The binder covered a broad surface on a peptidylprolyl isomerase from red algae (Rhodophyta). Part of that surface was a group of strands and loops, with aromatic and aliphatic side chains lying among charged ones. The rest was a largely nonpolar stretch near the target's N-terminus.

The target sequence: MSAAVSRRRFGQLAAGASLVALSAIEPAVAKGSKPVFTKEESGISYYDIKTGSGASPIEGDFVIVDYLAFLSTGKIFDNRKGFVFQMGRRQIIPGLEEAISTMKPGGERRVVVPPKLAYGDKGVCLEKEGDCLVPPGETLGYSVTLQRVAVPPT

The starting design, a three-helix minibinder of 63 residues: MSEDEELFRLQVENMIWFAEDGDLSEDDFYDLFAELYRENGLDEDDFYYLYDKYFEYWEEYRQ

Predicted complex (target, then binder):
């Protein structure tokens, strides 16, 4: 018998844990909530969870992002908060940079990056064969929040 | 605790969205789900309830 009593309406629980956590773990699923990904000619695909406002970053701008990086298995291989980089300086994989170039500040986006715009046939592997953080030929997923765009002073 | 739960949700959603290629079998889905579940330290008493919810979502997504 499941002990899943609804406690989401009653606030704090004795152990400081909340069974409201079950509703937070469940998929954000309602019928008809299947995301429709936008496919770009380059090969990336993306879905906006939240559309930001303002101007998208251009080459030379500094951006501050939060992101999670996923393997096709769902495993996270990179997690950055407050990550700062400059557009156009090849400081991140090209597919992710492209995805960020059309976001607006405050936006949140899920991105699918093909290997040719990520780590390619090499992946990210240790010297030991078969010990890879990112397998060769891996398609990657990202969850990206564009926190801020800063135009460098001239 | 809630960070582990949110990360788990994101991981499974990501896996499901990649499964659109049709390469993910039901056995593969179960194995990957279970691995992610254990890695995030979630309560084993809730495993099958949550598995059923995500399996239903996956079935609807891949139509």
């Amino acid at each position: 018998m499941s002990a899943a009593v609804s406690r989401r309406r009653f606030g704090q629980l004795a152990a400081g844990a909340s069974l409201v956590a079950l509703s937070a773990i469940e998929p954000a699923v309602a019928k008809g909530s299947k995301p429709v990904f936008t496919k770009e000619e380059s090969g990336i695909s993306y879905y906006d969870i939240k559309t930001g406002s303002g101007a998208s970053p251009i080459e030379g701008d500094f951006v501050i992002v939060d992101y999670l990086a996923f393997l096709s298995t769902g495993k996270i291989f990179d997690n950055r908060k407050g990550f700062v980089f400059q557009m156009g300086r090849r400081q991140i994989i090209p597919g992710l940079e492209e995805a960020i170039s059309t976001m607006k500040p405050g936006g949140e986006r899920r991105v699918v990056v093909p290997p040719k715009l990520a780590y390619g046939d090499k992946g990210v592997c240790l010297e030991k064969e078969g010990d890879c953080l990112v397998p060769p030929g891996e398609t990657l997923g990202y969850s990206v929040t564009l926190q801020r765009v800063a135009v460098p002073p001239t | 605790m809630s960070e582990d739960e949110e990360l788990f949700r994101l991981q499974v959603e990501n896996m499901i969205w990649f499964a659109e290629d049709g390469d993910l079998s039901e056995d593969d889905f179960y194995d990957l789900f279970a691995e992610l579940y254990r890695e995030n330290g979630l309560d084993e008493d809730d495993f099958y309830y949550l598995y059923d919810k995500y399996f239903e979502y996956w079935e609807e997504y891949r139509q």

Every structure and outcome here was computed, with binding judged from predicted complexes rather than measured. Each design made one or two swaps in the best design so far, and swaps were carried forward only if they improved on it.

## Design 1: positions 5 and 35

Glu5→Trp + Glu35→Pro drew a predicted call of worse. Glu5, in helix 1, had rested against the target's Ile25, while Glu35, in helix 2, formed a salt bridge with the target's Lys75. Proline removes that charge and tends to disrupt helices, but the variant could not be placed reliably, so neither swap could be singled out.

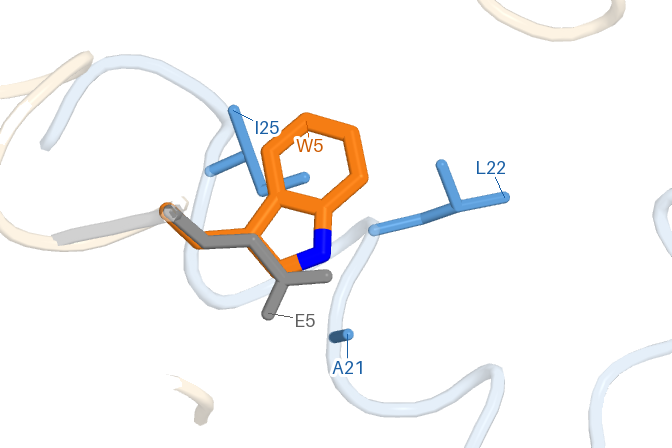
Glu5→Trp overlaid on the earlier pose near target Leu22 and Ile25, with the old side chain gray, the new one orange and target residues blue. Only one of the repeated predictions is pictured each time, with dashes for its possible hydrogen bonds; the description keeps to bonds found in a majority of the models.

## Design 2: positions 5 and 57

The short version for Glu5→Leu + Tyr57→Val: likely worse binding. Tyr57, in helix 3, had lain against the target's Pro27 and Val29, which a short valine might struggle to reach. Leucine looked a reasonable neighbor for the target's Ile25, but no dependable pose emerged to check either idea.

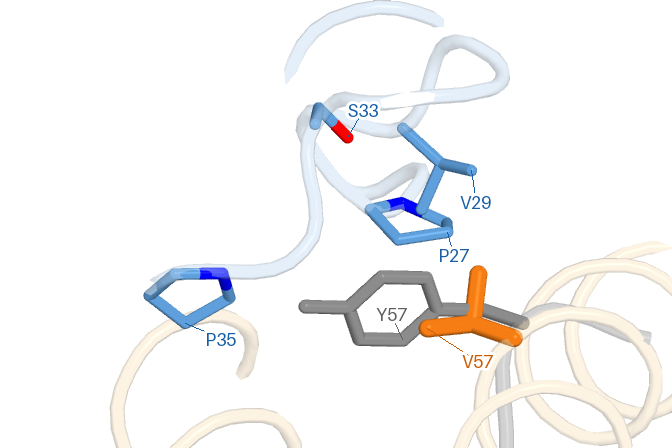
Tyr57→Val overlaid on the earlier pose near target Pro27 and Val29.

## Design 3: positions 8 and 17

With Phe8→Val + Trp17→Ile, predicted binding appeared diminished. In helix 1, Phe8 had touched the target's Ile25, and Trp17 its Pro35, Phe37 and Arg110. Shrinking both aromatics together may have surrendered too much surface, though the new pose was uncertain.

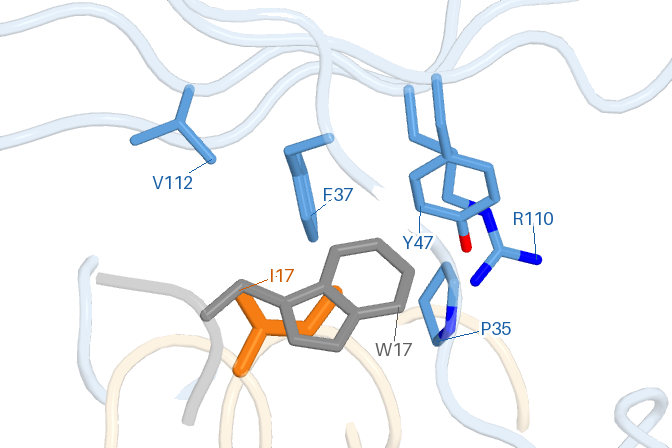
Trp17→Ile near target Pro35, Phe37 and Arg110.

## Design 4: positions 11 and 60

The modeled complex suggested that Gln11→Phe + Glu60→Leu greatly loosened binding. Gln11 had nestled against the target's Phe70, Gly74 and Ile76, hydrogen-bonding to the Gly74 backbone. A phenylalanine side chain cannot make that bond and needs more room. Since Glu60 had no lasting target contact, position 11 was the likelier cause, though no reliable pose confirmed it.

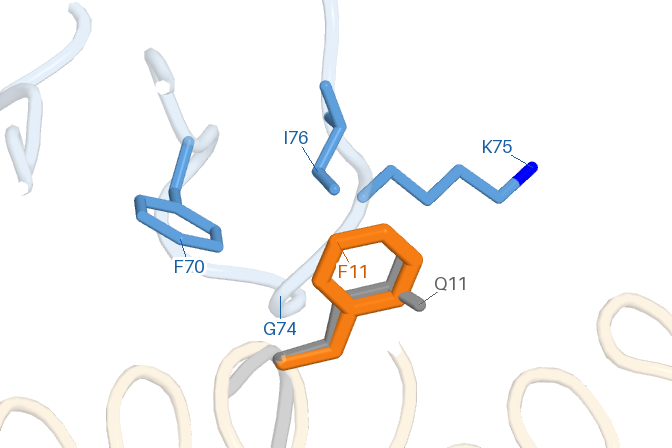
Gln11→Phe overlaid on the earlier pose near target Phe70, Gly74 and Ile76.

## Design 5: positions 5 and 54

Glu5→Trp + Tyr54→Leu was a predicted loss for binding. Tyr54, in helix 3, had stretched along the target's Ile25, Glu26 and Pro27 and hydrogen-bonded to the Ile25 backbone. Leucine offers neither ring nor hydroxyl, but with the placement unresolved and Trp5 also present, the cause stayed open.

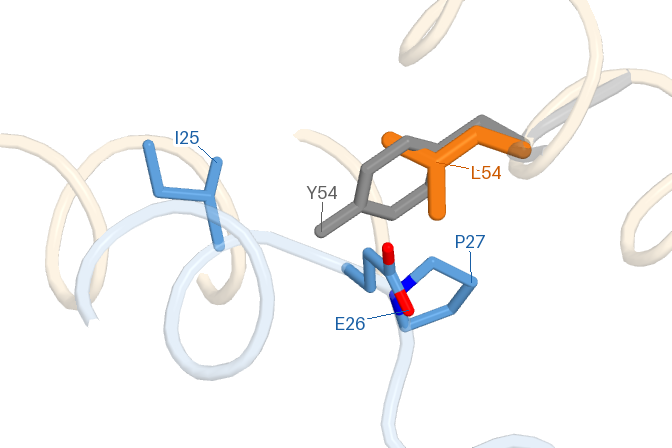
Tyr54→Leu overlaid on the earlier pose near target Ile25, Glu26 and Pro27.

## Design 6: position 55

For Phe55→Tyr, the computed call was no real difference. This helix 3 position made no persistent contact with the target before or after, so the added hydroxyl apparently had nothing to engage.

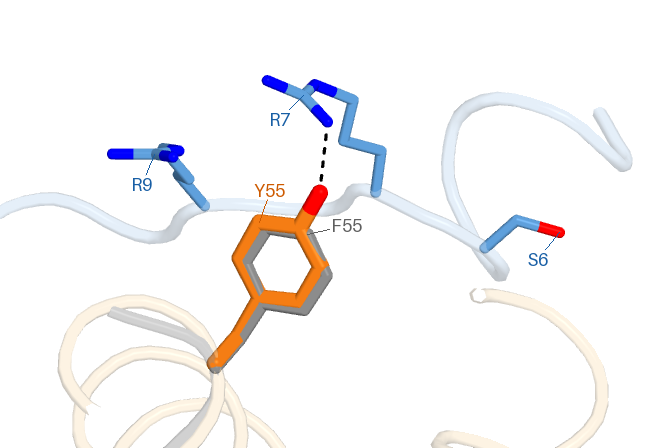
Phe55→Tyr near target Ser6, Arg7 and Arg9, with the old binder overlaid on the new pose.

## Design 7: position 54

The short version for Tyr54→Leu alone: binding predicted to be worse. Again the binder had no convincing placement, this time without any change at position 5. That suggested tyrosine's ring, its hydrogen bond to the target's Ile25 backbone, or both helped to seat helix 3.

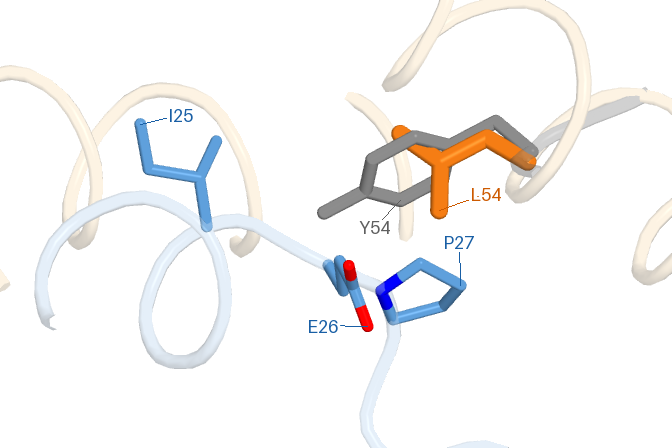
Tyr54→Leu alone, overlaid on the earlier pose beside target Ile25, Glu26 and Pro27.

## Design 8: positions 5 and 10

In the presence of Glu5→Asp + Leu10→Gln, modeled binding appeared essentially unaffected. Asp5 still met the target's Ile25, and position 10 shifted from the target's Phe70 to its Leu68.

The binder's Gln11 moved its hydrogen bond from the target's Gly74 backbone to that of Ile76. The binder's Arg9 gained a bond to the target's Glu26 backbone, while the salt bridge from Glu35 to the target's Lys75 disappeared. Gains and losses plausibly canceled.

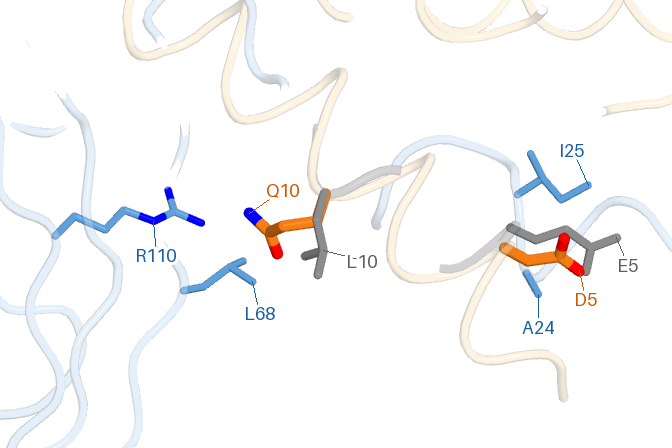
Leu10→Gln + Glu5→Asp near target Ile25, Leu68 and Arg110, with the old binder overlaid on the new pose.

## Design 9: position 36

The modeling suggested that Leu36→Phe loosened binding severely. Leu36, in helix 2, had fitted against Gly74 and Lys75 in a target loop. The variant had no trustworthy pose, but a larger, rigid ring may have been too much for a spot so close to the target's backbone.

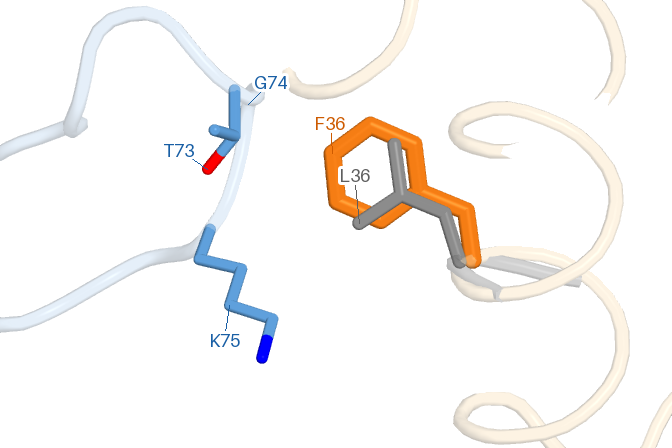
Leu36→Phe overlaid on the earlier pose near target Thr73, Gly74 and Lys75.

## Design 10: positions 14 and 55

Asn14→Phe + Phe55→Tyr was a predicted gain for binding and became the best design so far. Asn14 had touched the target's Phe70 and hydrogen-bonded to its Leu71 backbone. Phe14 gave up that bond but spread across the target's Phe70, Arg110, Gly141 and Tyr142, a patch whose ring and arginine chain suit an aromatic partner.

That packing apparently outweighed the loss of a salt bridge between the binder's Glu13 and the target's Arg110. Tyr55 remained off the interface and had been neutral alone, so Phe14 probably deserved the credit.

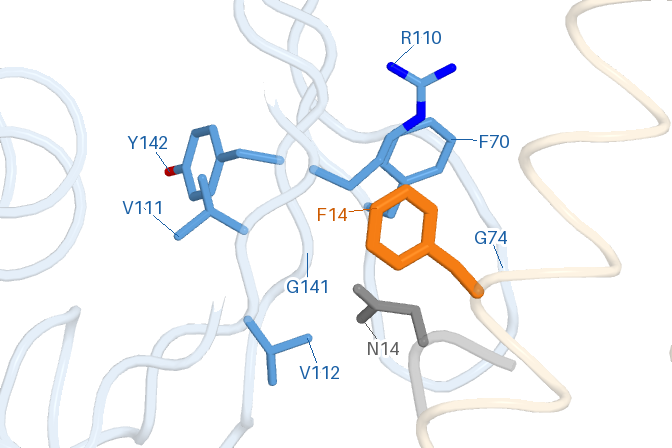
Asn14→Phe among target Phe70, Arg110, Gly141 and Tyr142.

## Design 11: positions 26 and 50

Glu26→Lys + Leu50→Asp came with a predicted call of worse. Leu50, in helix 3, had sat against the target's Leu22, Ile25 and Glu26, whereas Asp50 only grazed its Arg8 and Ile25. The binder shifted, and its Asp46 and Tyr49 lost the target's Leu22.

A negative charge seems poorly suited to this greasy, partly acidic stretch. The binder's position 26 had hardly touched the target and now drifted clear, though its contribution was not isolated.

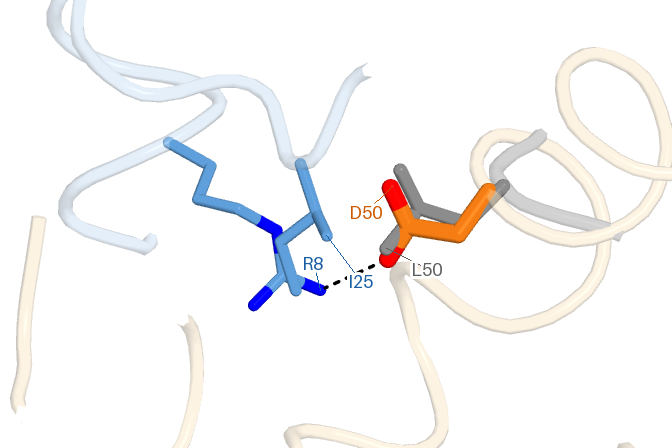
Leu50→Asp near target Arg8 and Ile25, with the old binder overlaid on the new pose.

## Design 12: positions 14 and 49

The short version for Phe14→Tyr + Tyr49→Ser: weaker binding expected. Tyr14 kept most of the ring's packing and hydrogen-bonded to the target's Tyr142 backbone. Ser49, however, lost Tyr49's contact with the target's Leu22 and its hydrogen bond to the target's Glu26. The binder's Tyr54 also lost its backbone bond, hinting that the damage lay in helix 3.

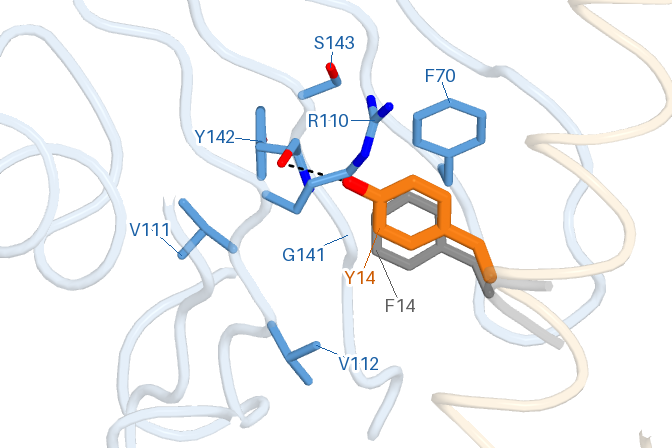
Phe14→Tyr among target Phe70, Arg110 and Tyr142.

## Design 13: positions 10 and 13

With Leu10→Asn + Glu13→Lys, computed binding appeared sharply diminished. Leu10 had leaned on the target's Phe70 and Arg110, and Glu13 had hydrogen-bonded to its Ala28 backbone. No credible pose remained. Glutamine had been tolerated at position 10 earlier, so polarity alone was an unlikely explanation. Asparagine's shorter reach, or a positive lysine near the target's Arg110, could have mattered.

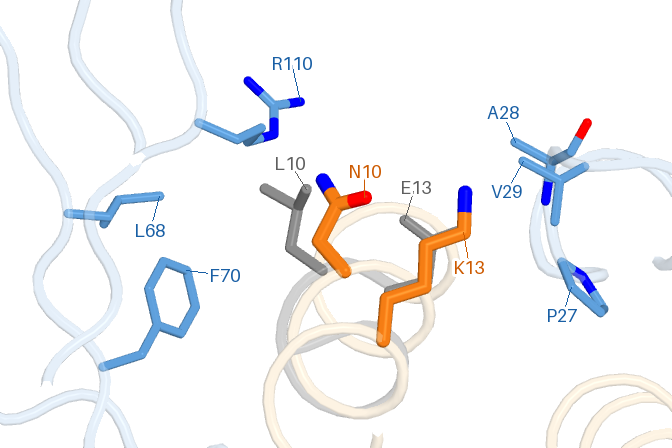
Leu10→Asn + Glu13→Lys overlaid on the earlier pose near target Ala28, Phe70 and Arg110.

## Design 14: positions 18 and 56

The prediction suggested that Phe18→Tyr + Glu56→Leu loosened binding. Phe18, in helix 1, had occupied a niche lined by the target's Leu71, Ser72, Val112 and Thr139 through Gly141, while Glu56 merely brushed the target's Lys31. An added hydroxyl may have crowded the niche, but the uncertain pose and paired swaps left that unproven.

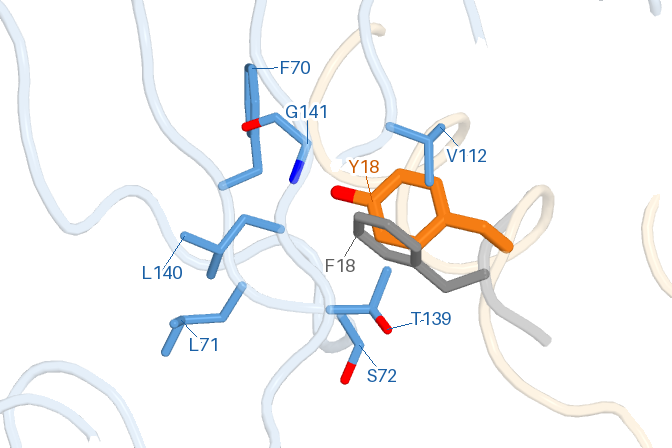
Phe18→Tyr near target Ser72, Val112 and Leu140.

## Design 15: position 11

Gln11→Ala was a loss for modeled binding. Alanine still touched the target's Phe70 and Gly74, but lost Ile76 and the hydrogen bond to the Gly74 backbone. New contacts from the binder's Leu7 and Phe8 did not compensate. Together with the phenylalanine variant, this suggested a need for both reach and a polar tip.

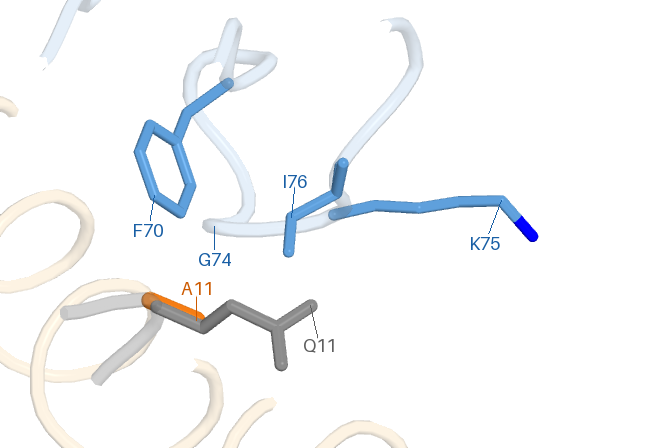
Gln11→Ala near target Phe70, Gly74 and Ile76.

## Design 16: positions 17 and 32

For Trp17→Ile + Leu32→Asn, the predicted call was better, making this the best design so far. Ile17 kept the target's Phe37 but let go of its Pro35 and Arg110. In helix 2, Asn32 only skimmed the target's Thr73, where leucine had rested.

These thinner contacts did not explain the gain, and neither swap was tested alone. Ile17 had also appeared in a losing design, though alongside Val8 and without Phe14.

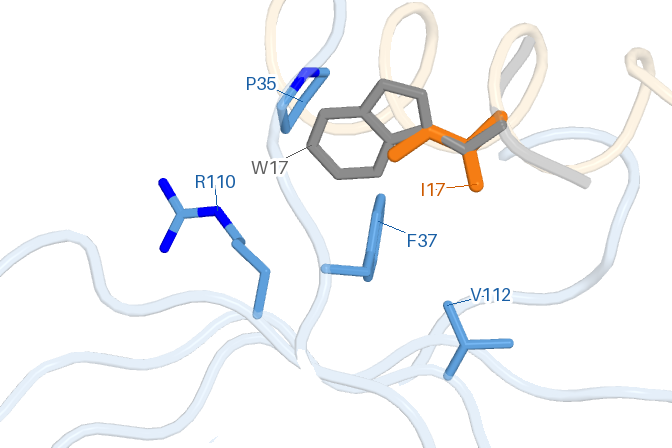
Trp17→Ile near target Pro35, Phe37 and Arg110.

## Design 17: position 18

The short version for Phe18→Leu: much better predicted binding, and a new best design so far. Leucine kept the target's Ser72, Leu140 and Gly141, dropped its Leu71 and Thr139, and picked up its Val112. A smaller, more flexible hydrophobe probably fitted the niche more comfortably, consistent with the setback seen when tyrosine was there.

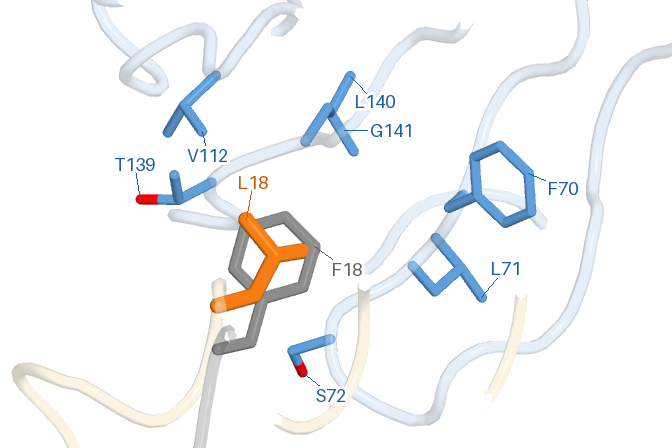
Phe18→Leu among target Ser72, Val112, Leu140 and Gly141.

## Design 18: positions 3 and 13

In the presence of Glu3→Gln + Glu13→Pro, predicted binding appeared diminished. Neutral Gln3 lost Glu3's salt bridge with the target's Lys81. Pro13 lost glutamate's faint contact with the target's Pro27 through Val29 and may have distorted helix 1. Either swap could have been responsible.

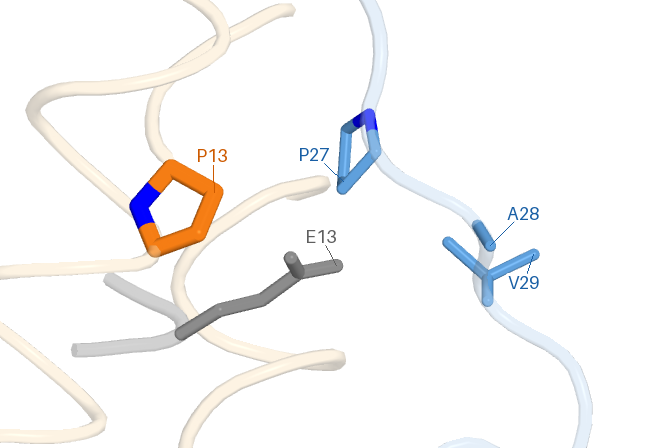
Glu13→Pro near target Pro27, Ala28 and Val29.

## What this target wants

The overall best was design 17, carrying Asn14→Phe + Trp17→Ile + Phe18→Leu + Leu32→Asn + Phe55→Tyr. It was predicted to bind far better than the starting design, with a confidently modeled interface.

Its sequence: MSEDEELFRLQVEFMIILAEDGDLSEDDFYDNFAELYRENGLDEDDFYYLYDKYYEYWEEYRQ

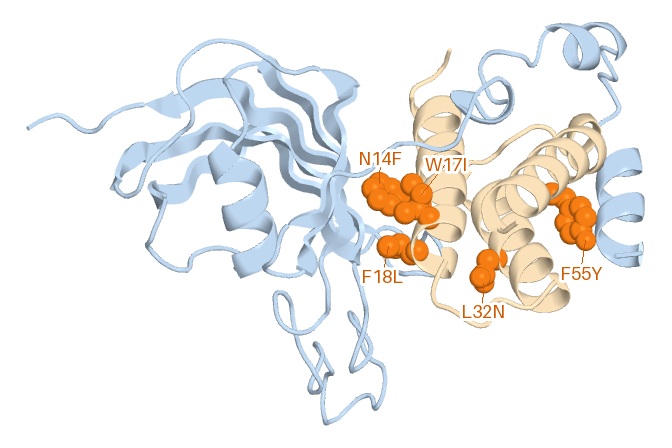
The final complex, with the target pale blue, the binder pale orange and side chains that differ from the start as orange spheres.

On helix 1, the predictions favored an aromatic ring at position 14 against the target's Phe70 and Arg110, a compact leucine at 18 beside its Val112 and Leu140, and glutamine at 11 to reach its loop backbone. On helix 2, they favored leucine at 36 against the target's Gly74 and Lys75. On helix 3, they favored tyrosine at 54 and, less certainly, Tyr49, Leu50 and Tyr57 along the target's N-terminal stretch. The binder's Glu3, Glu20, Glu35 and Glu39 paired with target lysines, though their individual worth was untested.

The predictions argued most directly against phenylalanine at 18 or 36, alanine at 11 and leucine at 54. Paired swaps also cautioned against helix prolines, a bulky ring at 11, positive charge at 13 and negative charge at 50.